# A nanobody interface with a cyanovirin-N domain-containing protein

The target was a cyanovirin-N domain-containing protein from the fungus Sistotremastrum, possibly represented here by only one domain. Its binding site lay along a helical face bearing both acidic and hydrophobic side chains. All structures and binding effects described here were inferred by computation, and none was observed experimentally.

Target sequence: MIFNRLFLLALVNTLLSSHVMGRPCEGATIIDTQIILSPTGLAINETTWDCPKELGAPVARQVFDRDLVKRPASQCTMPRQCVCGTTCTSSCTTGTVIENDCKTLSNALIAMSGTFFTLPGQATSRTSGTCGVAFHNNFPSENVEYCWDDMGTRLLVNTDTCLTRTAQCLGPASEWSVTTFTA

Starting nanobody: QVQLVESGGGLVQAGGSLRLSCAASGSVSDIYRRGWYRQAPGKQRELVAVIVIGVGTNYADSVEGRSTISSDNAKNTVYLQLSSLKPEDTAVYYCNARRLIYNGHFLLIDYWGQGTQVTVSS

Co-folded model of the target and the binder:
Amino acid sequence: MIFNRLFLLALVNTLLSSHVMGRPCEGATIIDTQIILSPTGLAINETTWDCPKELGAPVARQVFDRDLVKRPASQCTMPRQCVCGTTCTSSCTTGTVIENDCKTLSNALIAMSGTFFTLPGQATSRTSGTCGVAFHNNFPSENVEYCWDDMGTRLLVNTDTCLTRTAQCLGPASEWSVTTFTA
Amino acid sequence: QVQLVESGGGLVQAGGSLRLSCAASGSVSDIYRRGWYRQAPGKQRELVAVIVIGVGTNYADSVEGRSTISSDNAKNTVYLQLSSLKPEDTAVYYCNARRLIYNGHFLLIDYWGQGTQVTVSS
């Protein structure tokens, strides 16, 4: 973990930047970050971002997302602020990921229960390997509740749609989105 | 519970074409994604193409424009047509089927075939 004389060199060496975390939006700054352990045993970085502008423009065709598997009632604690179970429209963006990293992350997320809130202008992300997934709240003043397992299924759909490219799944009127980004 | 069998590999000249087939048997009615991967000697297995039920098809950049994935649902078979083949396409090609189930939590299951060798000579 801590390396002797190479510790500072590894931090400044951009070529060894396998530890450099990508950002979910242009101009993003970190508000909070932590490591969590998923039910599958994967260590996941969870980051809250101040996110003034969402990354990426669609590059490829848009595809309507559909639920892959029906599940029981919503986990929402604040139903009027919750977008769990709501569909979004996927398209591919210009970043790259390793497909297996996204599969590993999605397996971990689809096994999780519970929800989180994202504040206006913020994003909540989870990353593993080269793969990041972020929920973006583009509402001007509303907090939004989202489900961890829905984030996992959206990552699956984004990866199935875009393979080794990153993706963006836009909610109605682009008020929220789930994106795949290069971590 | 799902068995996948690849066929159609072999030796082909650069610039040539090849059609790979993947027949599926067993419990196939709830498979939502079929795909092709490849692994060259000394490299990691990489995704080539997918077909997703209700969504469509997509391709890795390395084969885009030179490949077509398709399915015959009556035969539970997916195909990968490769054209304008290059020596870099030499690899073992594996087909894949993916299932997502829910029984109190989601579970993603991948099934794999045995692989079929494709060798492209110059």

Residues are numbered sequentially along each chain, not by an antibody scheme. Mutations were always made in the nanobody, and their contact partners belong to the target. Each candidate was built from and compared with the reference, the best design up to that point.

## The CDR loops and the target's Leu68–Pro72 segment

The first candidate had aspartates in place of Gly56 and Tyr59, and serine in place of Tyr102. Gly56 had no stable partner, Tyr59 grazed Leu163, and Tyr102 lay against Arg71 and Pro72. It was predicted to bind worse, and no reliable pose emerged. Either the lost ring or the added negative charge near an acidic face could have been responsible.

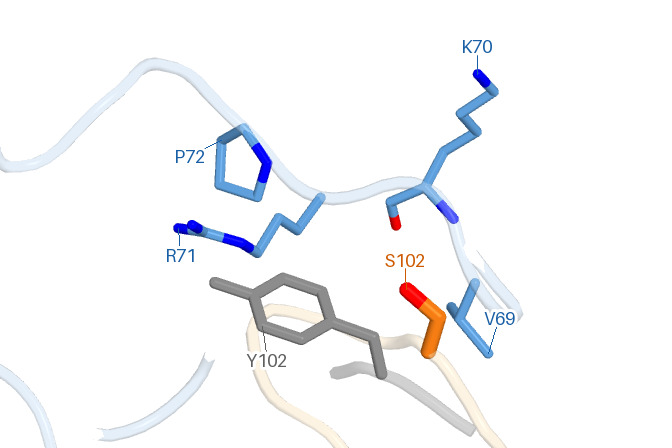
Serine in place of Tyr102, overlaid on the earlier pose near target Arg71 and Pro72, with the old side chain gray, the new one orange and target residues blue. Dashes in these pictures mark polar contacts in a single prediction; the text counts only contacts that most of the models share.

The second candidate carried valine in place of Arg34, arginine in place of His105 and valine in place of Leu108. Only Leu108 had steady contacts, with the target's Lys103, Asn107 and Leu156. The modelled interface improved, and this became the reference. Val108 kept only Leu156, the other new residues found no partner, and binder Leu100 moved from Leu156 to Thr153. Binder Asp110 also lost its salt bridge to Lys103, so the contacts did not explain the gain.

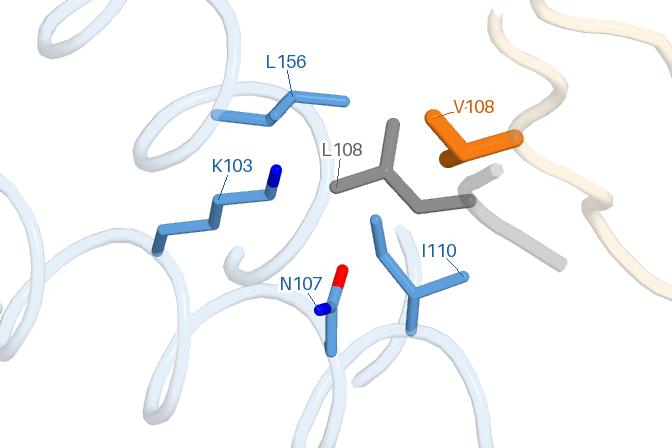
Valine in place of Leu108, with target Lys103, Asn107, Ile110 and Leu156.

Next came leucine in place of Tyr32, tyrosine in place of Val52 and aspartate in place of Tyr102. Tyr32 had touched Leu68 and hydrogen-bonded to Asp160, Val52 had rested on Asp160 and Thr161, and Tyr102 on Arg71 and Pro72. The candidate came out far behind in the prediction and could not be placed reliably. A missing hydrogen bond, crowding near Asp160 and the lost ring at 102 were all plausible causes.

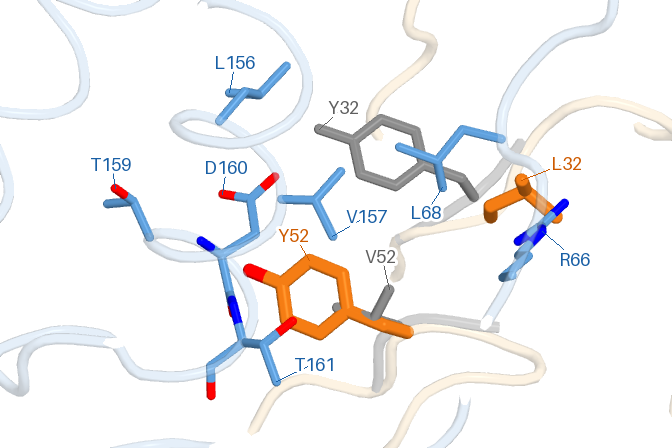
Tyrosine in place of Val52 and leucine in place of Tyr32, overlaid on the earlier pose near target Leu68, Asp160 and Thr161.

Another candidate combined asparagine in place of Arg33, aspartate in place of Gly54 and alanine in place of Leu100. Arg33 had formed a salt bridge with Asp160, Gly54 had brushed Asp65, and Leu100 had contacted Leu68, Val69 and Thr153. A much weaker binder was expected, with no dependable pose. Removing a charge pair, placing one acid near another and shortening a hydrophobic side chain might each have contributed.

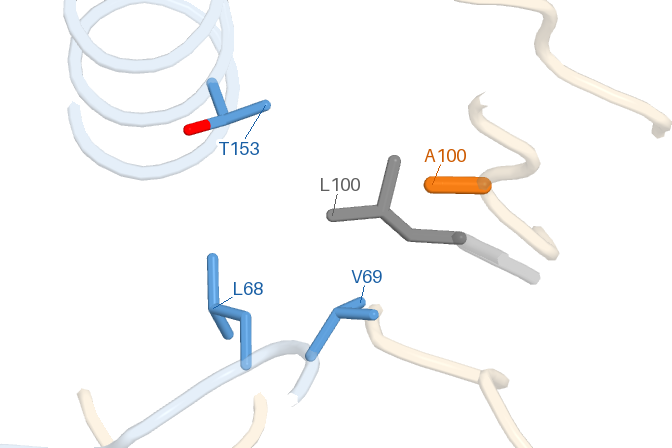
Alanine in place of Leu100, overlaid on the earlier pose with target Leu68, Val69 and Thr153.

Arginine in place of Phe106 was then tested alone. The ring had sat among the target's Val69, Arg71, Ile110, Asp149 and Thr153. This mutation was computed to be strongly unfavorable, and the pose became uncertain. A long cation probably suited this partly hydrophobic pocket poorly, particularly beside Arg71.

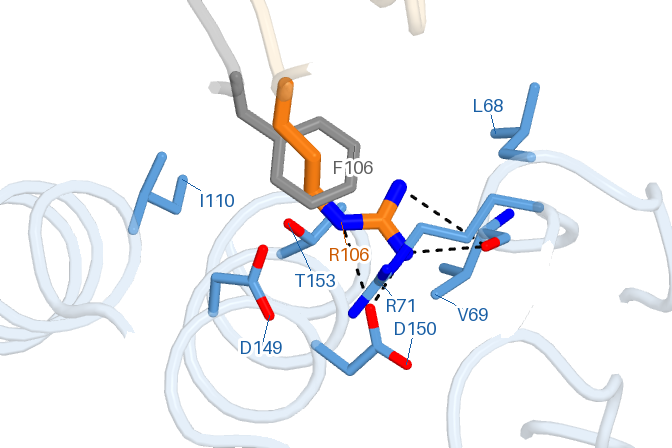
Arginine in place of Phe106, with target Val69, Arg71, Ile110, Asp149 and Thr153.

## CDR2 and the rim around Thr161

Phenylalanine in place of Tyr59 altered a residue that only skimmed Leu163. Predicted binding was essentially unchanged, and the reference was kept. The new ring made the same glancing contact, suggesting that the hydroxyl contributed little.

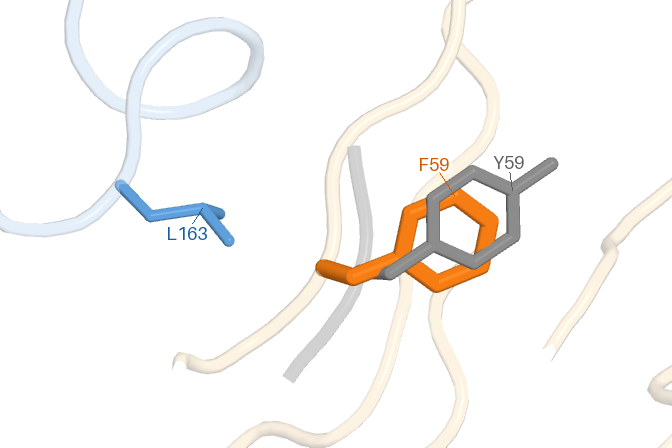
Phenylalanine in place of Tyr59, beside target Leu163.

The following candidate had asparagine in place of Gly56, which had lightly touched Arg61. It was predicted to bind better and became the reference. Asn56 lay against Gln62 and hydrogen-bonded to the Thr161 backbone, while the backbone of binder Val55 bonded to Gln62. The amide evidently reached a polar partner that glycine could not.

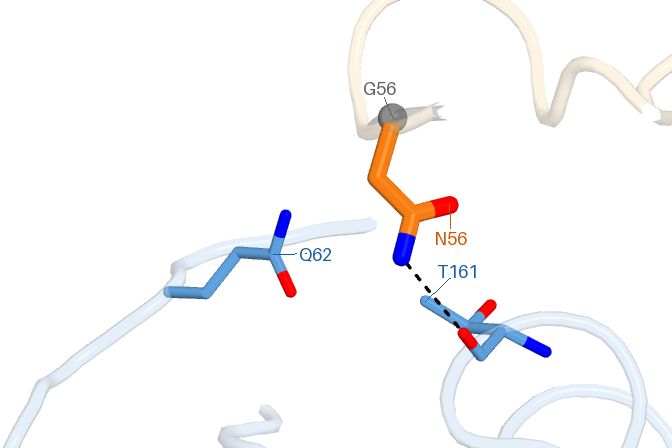
Asparagine in place of Gly56, with the old binder overlaid on the new pose near target Gln62 and Thr161.

Isoleucines in place of Asn56 and Leu100 were next combined with tyrosine in place of Phe106. Asn56 had held the Thr161 backbone, Leu100 had touched Leu68, Val69 and Thr153, and Phe106 had spanned Val69, Arg71, Asp149, Asp150 and Thr153. The modelled interface deteriorated. Tyr106 added hydrogen bonds to Arg71 and Asp150, but Ile56 could not bond to Thr161, Ile100 retained only Thr153, and binder Tyr32 lost packing. These losses apparently outweighed the new bonds.

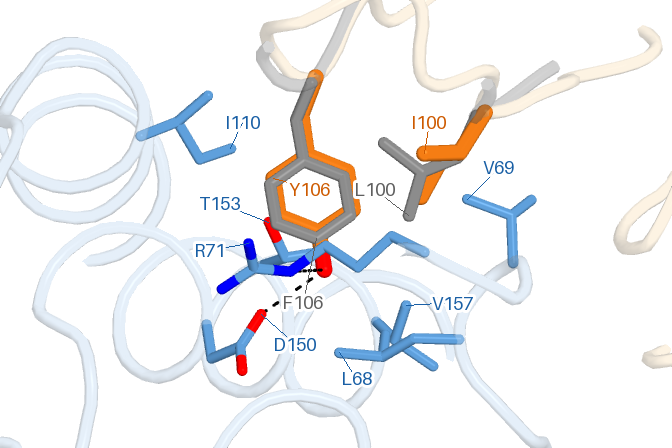
Tyrosine in place of Phe106 and isoleucine in place of Leu100, with target Leu68, Val69, Arg71, Asp150 and Thr153.

## The helical face from Asp149 to Asp160

The ninth candidate had leucine in place of Ile53, isoleucine in place of Leu100, threonine in place of Ile101 and serine in place of Phe106. Ile53 had no steady partner and Ile101 only grazed Val69, whereas Leu100 and Phe106 both bridged Val69 and Thr153. It came out ahead in the prediction, and all four mutations were carried forward.

The pose shifted. Ser106 hydrogen-bonded to Asp150 and Thr153 and, through its backbone, to Asp149, while Ile100 rested on Thr153. Binder Tyr102 moved onto Gly85 and Asp150, and the backbone of binder Gly104 bonded to Ser74. Leu53 and Thr101 made no lasting contact. A small polar residue at 106 may have let CDR3 settle closer to the helix, although this candidate did not isolate it.

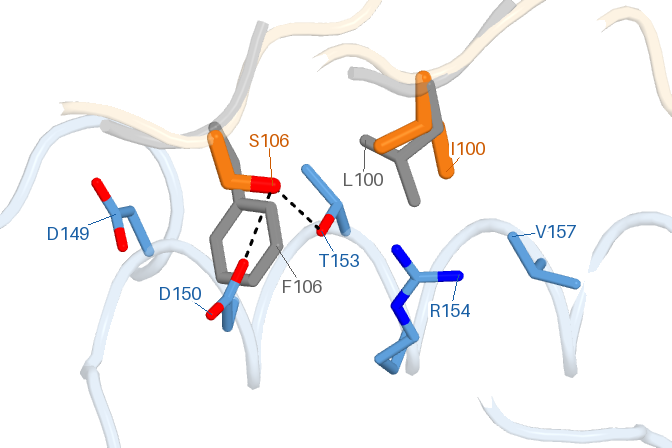
Serine in place of Phe106 and isoleucine in place of Leu100, with the old binder overlaid on the new pose near target Asp149, Asp150 and Thr153.

Glutamate in place of Arg33 reversed the charge of a residue paired with Asp160. The candidate was predicted to bind far worse and had no reliable pose. Attraction had presumably become repulsion, which pointed to this salt bridge as an anchor.

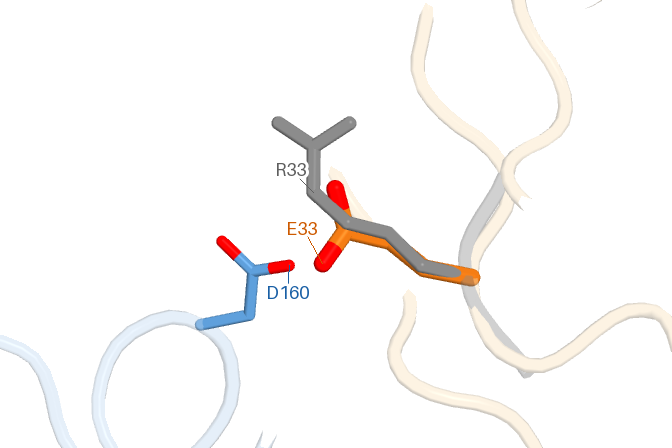
Glutamate in place of Arg33, overlaid on the earlier pose beside target Asp160.

Phenylalanines in place of Tyr32 and Leu107 were then introduced with alanine in place of Val55. Tyr32 had lain against Val157 and hydrogen-bonded to Asp160. Leu107 had only brushed Thr153, and Val55 had brushed Ser90 and Thr161. The combination was computed to be strongly unfavorable, leaving the pose unresolved. Loss of the tyrosine hydroxyl was a likely cause, though the other mutations could not be excluded.

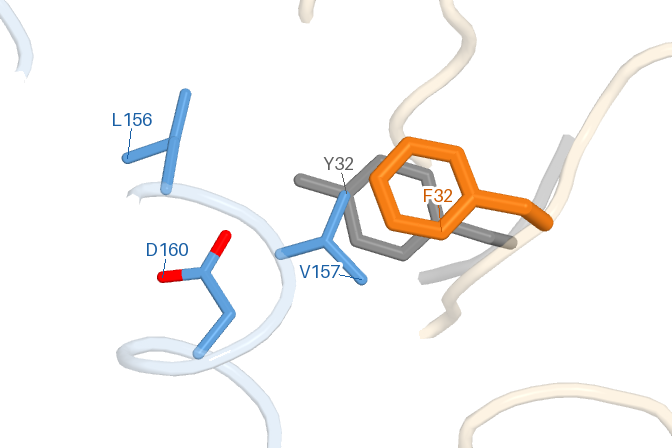
Phenylalanine in place of Tyr32, with target Leu156, Val157 and Asp160.

Asparagine in place of Ser106 changed only the residue bonded to Asp149, Asp150 and Thr153. The modelled interface deteriorated sharply. Asn106 still bonded to Asp150 and touched Thr153, but its other bonds disappeared, and binder Tyr102, Gly104 and Arg105 each lost a contact. Polarity alone seemed insufficient, since this pose apparently also required serine's small size.

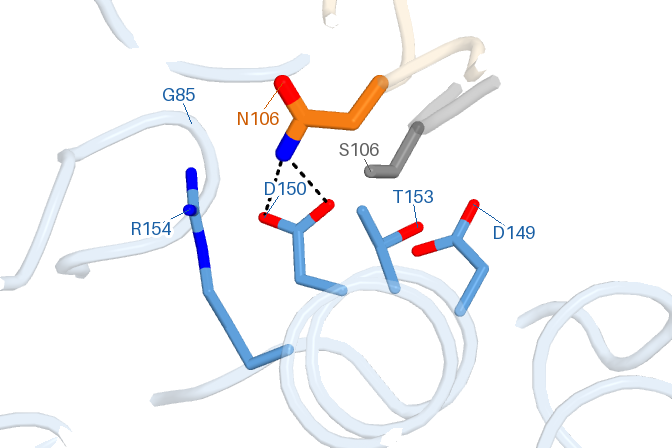
Asparagine in place of Ser106, with target Asp149, Asp150 and Thr153.

## The CDR3 tip and its neighbors

One candidate brought together tryptophan in place of Asn56, tyrosine in place of Arg105, arginine in place of Ser106 and phenylalanine in place of Leu107. In the reference, Arg105 formed a salt bridge with Asp149 and bonded to the backbones of target Ile110 and Met112. Asn56 held Thr161, Ser106 held the helix, and Leu107 grazed Thr153. This was expected to be a far weaker binder, and no trustworthy pose was found. Bulky replacements had probably disrupted several polar contacts at once.

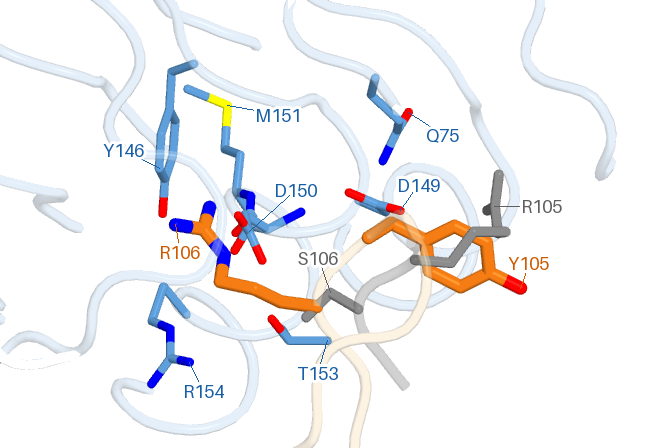
Arginine in place of Ser106 and tyrosine in place of Arg105, overlaid on the earlier pose near target Asp149, Asp150 and Thr153.

Proline in place of Tyr102, phenylalanine in place of Gly104 and asparagine in place of Arg105 followed. Tyr102 had touched Gly85 and Asp150, the Gly104 backbone had bonded to Ser74 and Gln75, and Arg105 had paired with Asp149. The candidate fell far behind in the prediction, without a settled pose. Besides removing the salt bridge, these mutations may have distorted the turn.

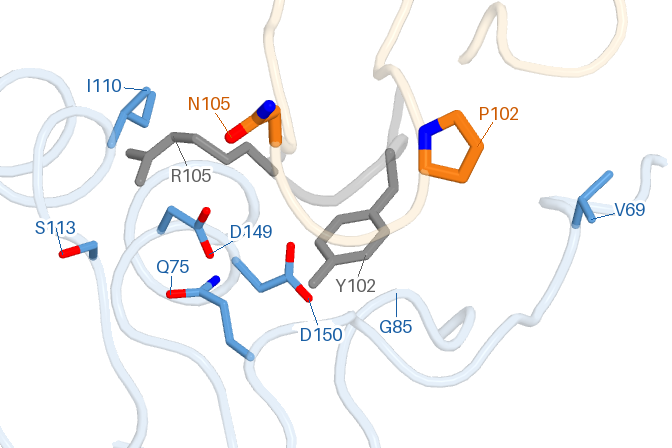
Asparagine in place of Arg105 and proline in place of Tyr102, with target Gln75, Gly85, Asp149 and Asp150.

The next candidate restored starting residues, with arginine in place of Val34, glycine in place of Asn56, histidine in place of Arg105 and phenylalanine in place of Ser106. Val34 had no partner, while the others had bonded to Thr161 or around Asp149. Binding was predicted to be much worse. The pose shifted and Phe106 returned to its pocket by Val69 and Arg71, but the other restored residues made no steady contact. Ring packing apparently could not compensate for the lost polar network.

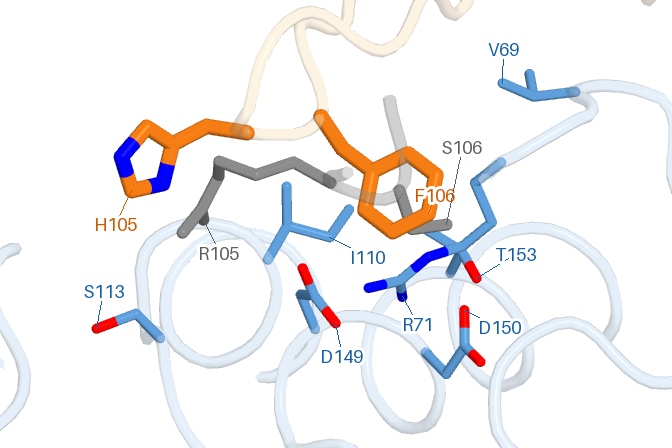
Phenylalanine in place of Ser106 and histidine in place of Arg105, with target Val69, Arg71, Ile110 and Asp149.

Serine in place of Asp30, isoleucine in place of Asn56, leucine in place of Ile100 and tyrosine in place of Ser106 were tested together. Asp30 had no steady contact, Asn56 had bonded to Thr161, Ile100 had touched Thr153, and Ser106 had bonded to the helix. The set was computed to be unfavorable. In a shifted pose, Leu100 regained Leu68 and Val69, and Tyr106 bonded to Arg71 and Asp150. However, the Thr161 bond was lost, as were contacts of binder Tyr102 and Gly104. An aromatic residue at 106 again seemed to favor the earlier arrangement.

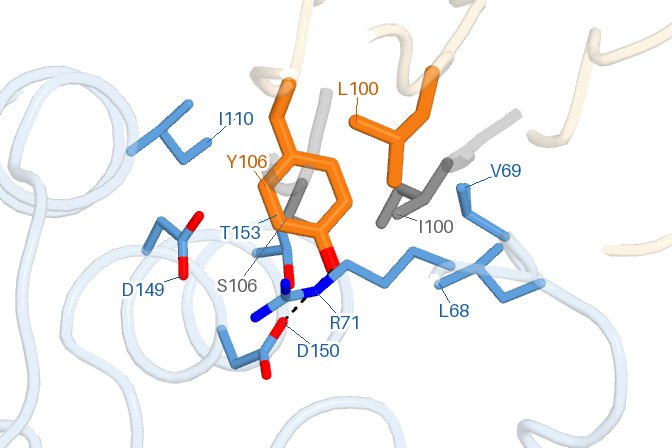
Tyrosine in place of Ser106 and leucine in place of Ile100, with target Leu68, Val69, Arg71, Asp150 and Thr153.

A further candidate had alanine in place of Arg33, isoleucine in place of Thr101, and tyrosines in place of Ser106 and Ile109. Arg33 had paired with Asp160 and Ser106 with Asp149, Asp150 and Thr153, while the others lacked stable partners. It was expected to be a much weaker binder and yielded no reliable pose. Disturbing both ends of the helical site was the likeliest explanation.

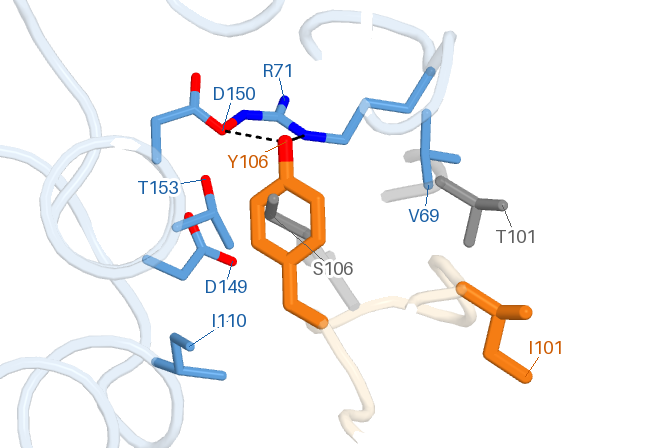
Tyrosine in place of Ser106 and isoleucine in place of Thr101, with target Val69, Arg71, Asp149, Asp150 and Thr153.

Glutamine in place of Arg99, arginine in place of Leu107 and tyrosine in place of Ile109 changed residues whose only contact was Leu107's light touch on Thr153. The candidate was predicted to bind better and became the reference. None of the new side chains engaged the target steadily, and the bonds from binder Gly104 to Gln75 and from Ser106 to Thr153 were lost. The contacts therefore left the improvement unexplained.

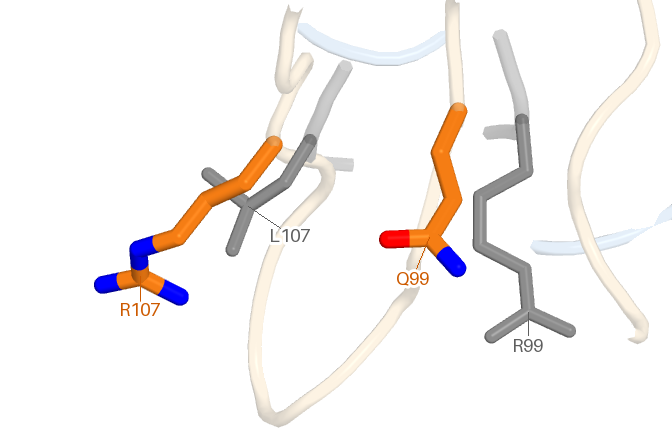
Arginine in place of Leu107 and glutamine in place of Arg99, with no target residue near enough to be drawn.

## The interface as a whole

That candidate was the best overall. Its interface was modelled with confidence, and it was predicted to bind far better than the starting nanobody.

Final nanobody: QVQLVESGGGLVQAGGSLRLSCAASGSVSDIYRVGWYRQAPGKQRELVAVIVLGVNTNYADSVEGRSTISSDNAKNTVYLQLSSLKPEDTAVYYCNARQITYNGRSRVYDYWGQGTQVTVSS

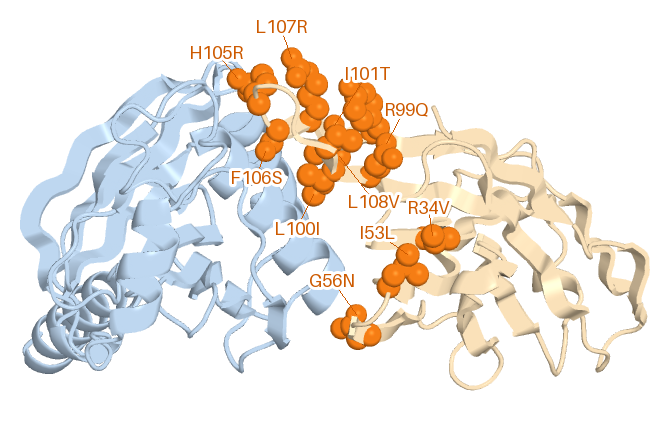
The final complex, with the target pale blue, the binder pale orange and side chains differing from the start as orange spheres.

The predictions favored a binder that held both acidic ends of the helical site. Around the target's Asp160, this meant positive side chains from Arg33 and Arg98 and a hydroxyl from Tyr32, with the amides of Asn56 and Asn58 bonding to the neighboring Thr161 backbone. Around Asp149 and Asp150, it meant a long cation at 105 and a small hydroxyl-bearing residue at 106, while binder Tyr102 and Gly104 met the target's Ala73–Ser74 loop. In between, binder Ile100 and Val108 supplied modest hydrophobic contacts with Thr153 and Leu156.

The clearest things to avoid, according to single mutations, were an acid at binder position 33, arginine at 106 and, in the final pose, even asparagine at 106. Replacing Tyr32, Asn56, Tyr102 or Arg105 also accompanied weaker predicted binding, but always alongside other mutations, so their individual importance remained less certain.